Designing a minibinder against a Fiersviridae coat protein

The binder covers a surface of the Fiersviridae coat protein made of two loops, a short helix and neighboring strands, where nonpolar side chains mix with exposed backbone. Every structure and outcome here is computed, not measured in an assay.

The target sequence is: MPTMANITVKKNDGTTDQIWTAVQASGGDKSPAIWRNLSVGPAASFQPEMKMTSRPNGDGSVRRIEGSIDWKQYALGTDGINRKVNVGIVKFDVVVPQGMTSTDLNEFASQSSNLFGSALLKQCIKDGFAPQ

The starting binder, a helical protein of 93 residues, is: SPKQSEEELLRSLRVIFAELKTLPDSEADTALFWAVAVIQVTLENPDAKRYRALAIEFLEAFFRKMAKVKGLSPEQKEQLAAIRRRFEALKRS

In silico complex, binder last:
Amino acid sequence: MPTMANITVKKNDGTTDQIWTAVQASGGDKSPAIWRNLSVGPAASFQPEMKMTSRPNGDGSVRRIEGSIDWKQYALGTDGINRKVNVGIVKFDVVVPQGMTSTDLNEFASQSSNLFGSALLKQCIKDGFAPQ
Amino acid sequence: SPKQSEEELLRSLRVIFAELKTLPDSEADTALFWAVAVIQVTLENPDAKRYRALAIEFLEAFFRKMAKVKGLSPEQKEQLAAIRRRFEALKRS
């Protein structure tokens, strides 16, 4: 079982670090692990958040990892109140067969994650379009 | 829990305080947002009295930084003036 930890990623510039802080470890199956980006604002209500849970499926043939990322965009109104004006959402659902060989499992985990972080998929998210 | 929430608030304040120092002038809206958010979660929050001194320190650094920012829009200047009035009133209470 992996140990809960902070996650460091790069900002859009590709060079500046951004820390997603571990604020809650998973307490076991169906209990969420939670990360927040504390750089965005001073309280959880302003901060982007990633949640992740894990559980076995019905007959135990697979384990599922279910999660989401919410990226809240706030703006200061002319009335002096910060309001949420948009939210970006990622949802993910990973099915991990328990009988998978180590070779296939390692490539499944690695290549799936690398695809989502690829330059092409980042551009698709920024544009809001599948590649054409 | 309330105890975890207080620790998270302190950690978050320290992070944005450190980042304010290097925030570029083009991100003035980010600084304006932080200033209002700090006021809301600390100075206007009766349950956050223990963070009052840190919040005041942040806001004073914010005003020093904003005094040096060039090219603020009329809307940004109006927001800054409103934040200053709100902060000065809260300091007196």

Initially, binder helix 1 lies along the target's Leu38–Pro42 loop, helix 2 spans target Pro42, Phe46 and Asn82, and helix 4 reaches target Leu76 and Gly80. All swaps are made in the incumbent, the best binder so far.

How does a variant with Leu13→Met and Phe33→Gln compare with the starting binder? It is predicted to fall short. Binder position 13 hardly meets the target either way. The binder's Phe33, however, nestles against target Phe46, Tyr74 and Asn82, whereas glutamine holds on through hydrogen bonds to the target's backbone. Losing the ring is a plausible cause, though neither swap is tested alone.

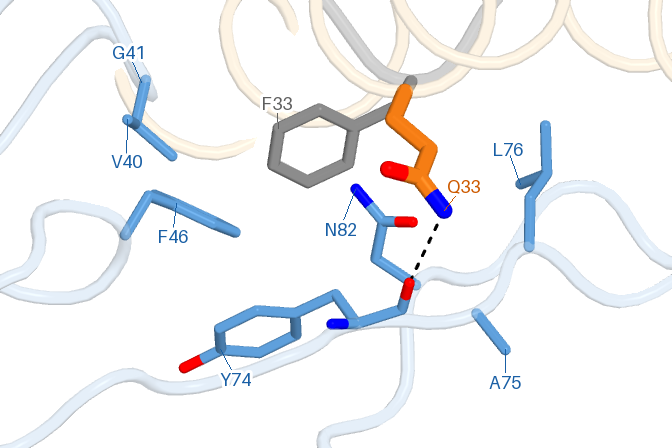
Phe33→Gln near target Phe46, Tyr74 and Asn82, with the old side chain gray, the new one orange and target residues blue. Throughout, dashed lines are the polar contacts of just the one model drawn; the discussion ignores those that don't recur across predictions.

Is Glu78→Lys worth synthesizing for tighter binding? No, it is expected to bind worse. Neither side chain at this helix 4 position keeps a steady hold on the target. The hydrogen bond from binder Glu19 to target Ser39 disappears, but nothing local explains the decline.

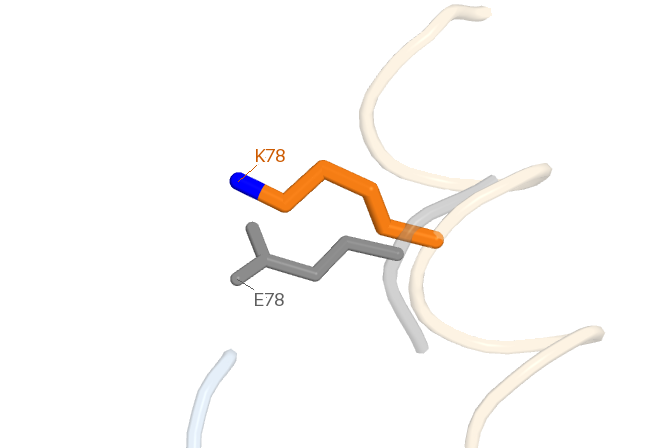
Glu78→Lys, with no target residue near enough to draw.

Does Glu19→Lys leave affinity unchanged? No, predicted affinity rises, and this variant becomes the incumbent. In helix 1, lysine still rests against target Ser39 but lacks glutamate's hydrogen bond to it. That bond seems dispensable, and shedding the negative charge may help.

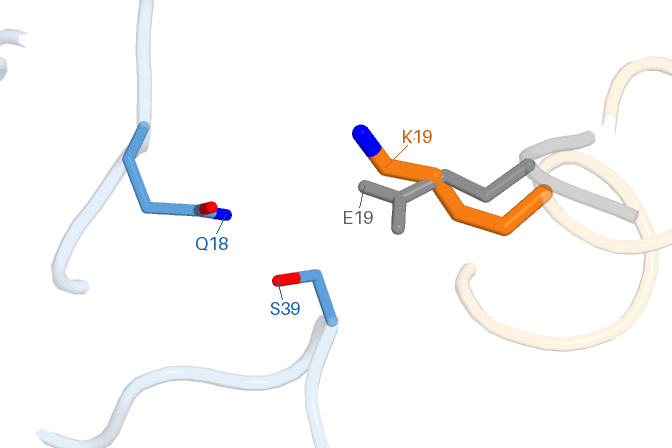
Glu19→Lys beside target Gln18 and Ser39.

Would Lys3→Thr with Val41→Ile be an upgrade? No, the prediction is more of a wash. Binder position 3 only grazes target Arg36 in either form. In helix 2, the larger isoleucine reaches target Pro42 as well as Ala43, with no evident benefit.

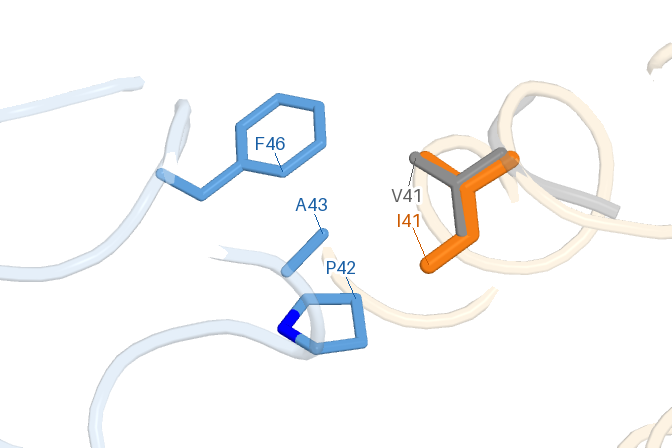
Val41→Ile beside target Pro42, Ala43 and Phe46.

What is the expected outcome of Val36→Ala with Glu78→Lys? Predicted binding improves greatly, and both swaps carry forward. Valine in helix 2 presses against target Leu76 and Asn82, while alanine only brushes them. Binder Gln40 gains packing against target Asn82 and a hydrogen bond to its backbone, and binder Lys78 now meets target Thr78. The smaller side chain may let this loop settle closer. Lysine alone did harm in an earlier background, but alanine is never tested alone, so the gain belongs to the pair.

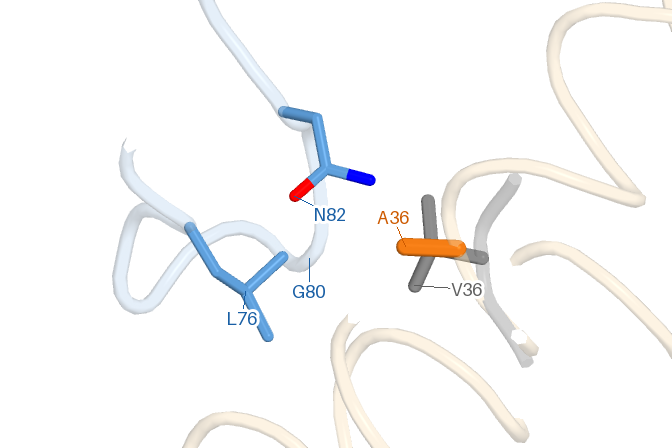
Val36→Ala near target Leu76, Gly80 and Asn82.

How does Ala48→Phe with Glu75→Ile compare with the incumbent? Its modelled affinity is lower. Binder position 48, in a loop, stays off the target, and position 75 only skims target Thr78. Binder Trp34 gains packing, but helix 1 loses its links to target Arg36, Leu38 and Gln47, suggesting an indirect shift in fit.

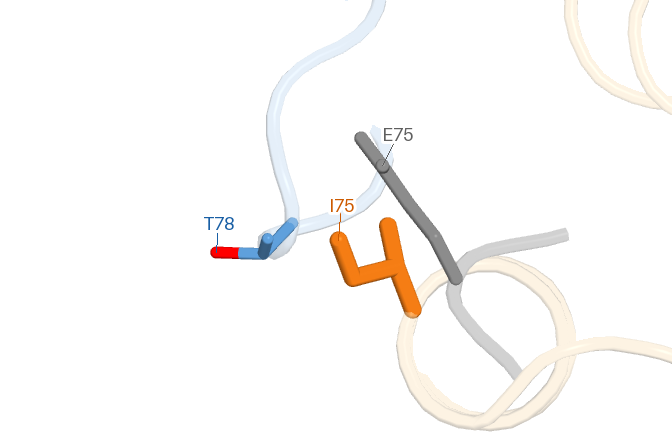
Glu75→Ile near target Thr78.

Is Leu43→Gln worth making? Probably not, as predicted binding looks unchanged. Neither side chain at this helix 2 position engages the target steadily. The salt bridge from binder Glu8 to target Arg36 vanishes, so it appears to matter little.

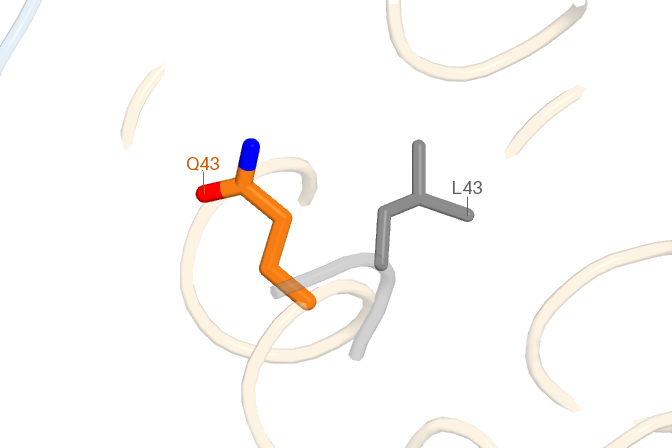
Leu43→Gln, with no target residue within drawing range.

Does Gln40→Lys with Gln79→Asn leave affinity intact? No, computed affinity drops. The amide of binder Gln40 can both donate and accept hydrogen bonds, and this residue bonds to target Asn82, backbone included. Lysine keeps only the contact with target Phe46. The shorter Asn79 still touches target Leu76 but loses the hydrogen bond to its backbone. Either loss could contribute.

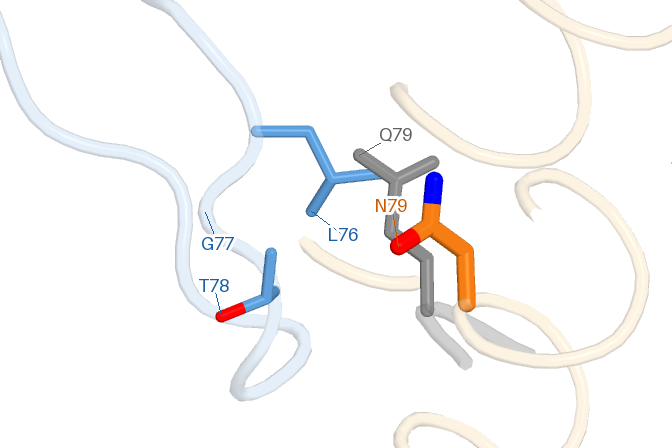
Gln79→Asn beside target Leu76, Gly77 and Thr78.

Suppose Ala35→Gly, Leu43→Gln and Ala48→Phe go in together. Is that an upgrade? Yes, a predicted upgrade, and all three join the incumbent. None of these positions contacts the target steadily, before or after, although binder Gln40 now also leans on target Ile81. Gln43 alone was neutral and Phe48 was part of a losing pair. Glycine might let helix 2 adjust, but its role is not isolated, and the contacts leave the gain largely unexplained.

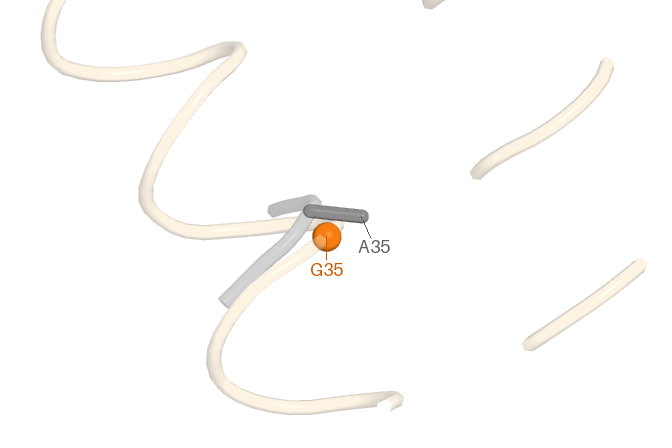
Ala35→Gly, with no target residue close enough to show.

What should be expected of Gln79→Leu? Predicted binding is comparable to the incumbent's. Leucine keeps a nonpolar contact with target Leu76 while giving up the hydrogen bond to its backbone. That bond looks optional, which points toward Gln40→Lys as the costlier half of the earlier pair, though leucine's packing may be compensating.

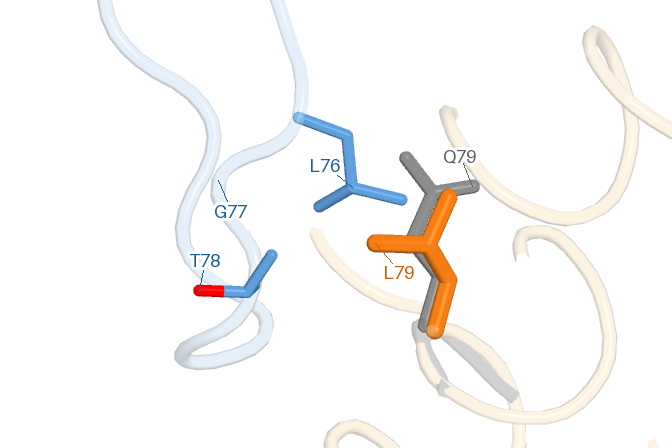
Gln79→Leu beside target Leu76, Gly77 and Thr78.

How does Phe33→His with Trp34→Leu measure up? It closely matches the incumbent in predicted affinity. Histidine preserves the ring contacts with target Phe46, Tyr74 and Asn82, and adds hydrogen bonds to Asn82 and the backbone of target Val40. Leucine cannot make tryptophan's bond to that same backbone. The changes may offset each other, and the result fits a preference for a ring at binder position 33.

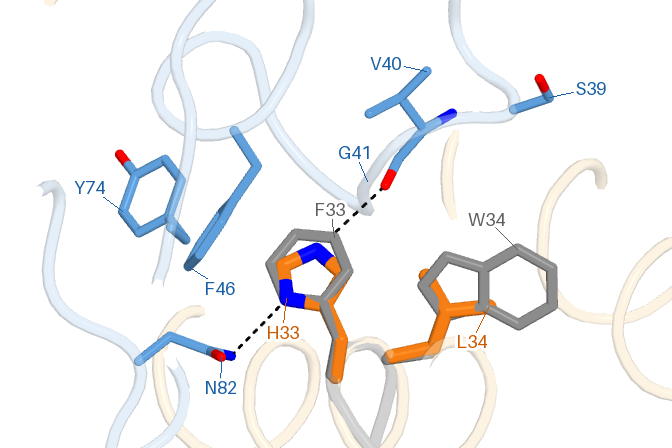
Phe33→His and Trp34→Leu near target Val40, Gly41, Phe46, Tyr74 and Asn82.

Is Ala37→Gly with Arg86→Asn worth synthesizing? Probably not, since modelled binding holds level. Glycine gives up most of alanine's contact with target Pro42 and Phe46. In helix 4, arginine lies along target Gly80 and Ile81 and bonds to the Gly80 backbone, while asparagine bonds to the backbone of target Asp79 instead. This loop seems to accept different hydrogen-bond donors.

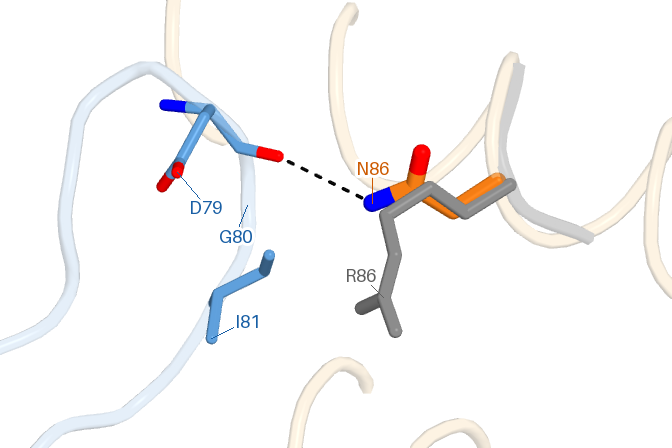
Arg86→Asn near target Asp79, Gly80 and Ile81.

Does affinity survive Lys19→Leu with Ile56→Phe? Yes, it is predicted to stay intact. Leucine rests on target Ser39 as lysine does, so a positive charge seems unnecessary there. Binder position 56, in helix 3, stays off the target. Binder Gln40 loses its hydrogen bonds to target Asn82 without a net penalty, a caution against treating them as essential.

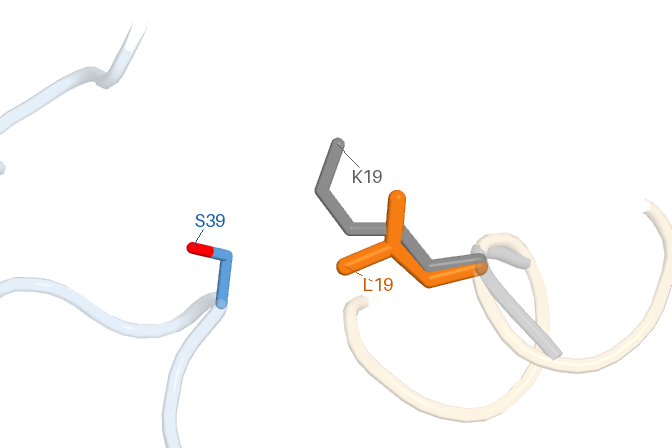
Lys19→Leu beside target Ser39.

Would Leu13→Ile be a step up? No, computed binding is about the same. Both isomers only graze target Pro42 from helix 1, so their difference in branching probably has little to act on.

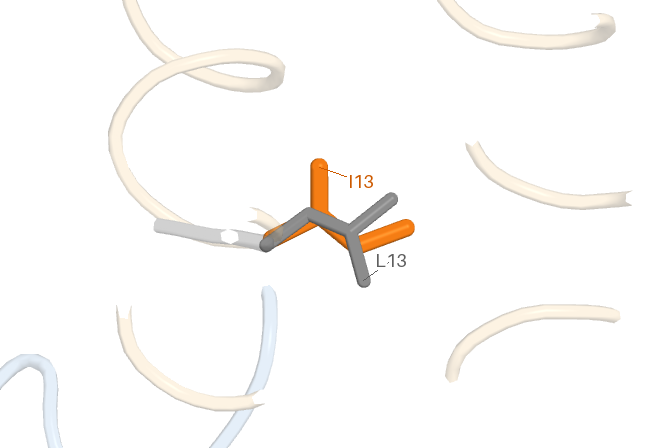
Leu13→Ile, with no target residue near enough to appear.

What is the outlook for Arg11→Lys, Ile16→Val and Ala82→Phe together? Predicted binding is impaired. The shorter side chains loosen helix 1, with lysine all but leaving target Leu38 and valine losing target Ser39. In helix 4, phenylalanine touches target Thr78 as well as Asp79, but binder Lys78 loses Thr78 and binder Gln40 loses target Ile81. Thinner packing on one loop or crowding of the other could be responsible.

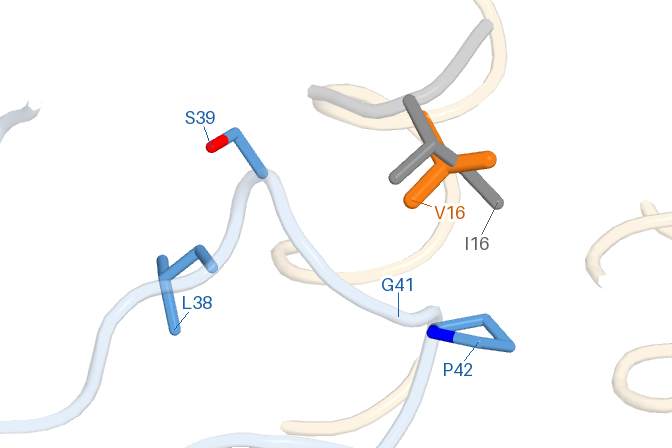
Ile16→Val near target Leu38, Ser39, Gly41 and Pro42.

How does Gln4→Glu with Ile16→Asn compare with the incumbent? The two are close in predicted affinity. Near the binder's N-terminus, glutamate keeps the hydrogen bond to the backbone of target Ala44 and adds contact with target Ala43. Asparagine trades isoleucine's packing against target Ser39 and Pro42 for hydrogen bonds to the backbone of Leu38 and Ser39. Exposed backbone may let a polar side chain stand in for a nonpolar one.

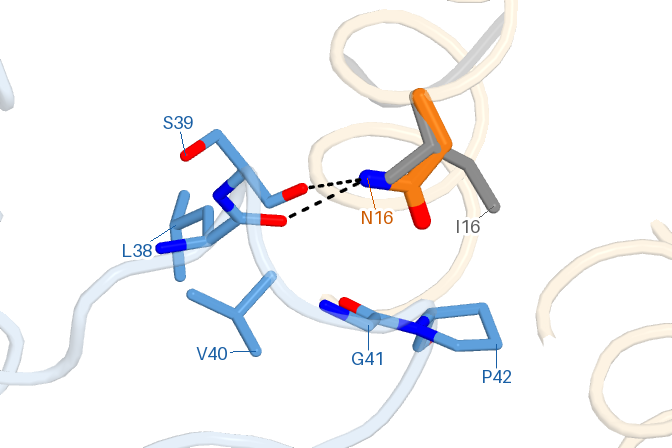
Ile16→Asn along the target loop from Leu38 to Pro42.

The best design overall carries Glu19→Lys, Ala35→Gly, Val36→Ala, Leu43→Gln, Ala48→Phe and Glu78→Lys. It is predicted to bind far better than the starting binder, with a confidently modelled interface.

Its sequence is: SPKQSEEELLRSLRVIFAKLKTLPDSEADTALFWGAAVIQVTQENPDFKRYRALAIEFLEAFFRKMAKVKGLSPEQKKQLAAIRRRFEALKRS

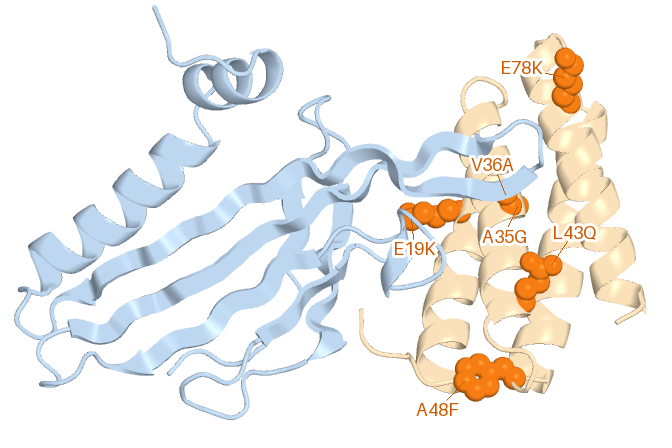
The final complex, with the target pale blue, the binder pale orange and side chains that differ from the start as orange spheres.

Against this target, the predictions favor a binder that holds both loops. For the target's Leu38–Pro42 loop, that means Arg11, Ser12 and Val15 on the binder, isoleucine or a backbone-bonding asparagine at position 16, and lysine or leucine rather than glutamate at 19. Around target Phe46, Tyr74 and Asn82, they favor an aromatic ring at binder position 33, a small residue at 37 and glutamine at 40. Along target Leu76 to Ile81, they favor binder Ala36 paired with Lys78, glutamine or leucine at 79, and a hydrogen-bond donor at 86.

Glutamine at binder position 33, lysine at 40 and a bulky ring at 82 are best avoided, though each appears only alongside other swaps. Extra contacts alone do not ensure better predicted binding, and positions away from the interface can matter, so each swap needs judging in the design that carries it.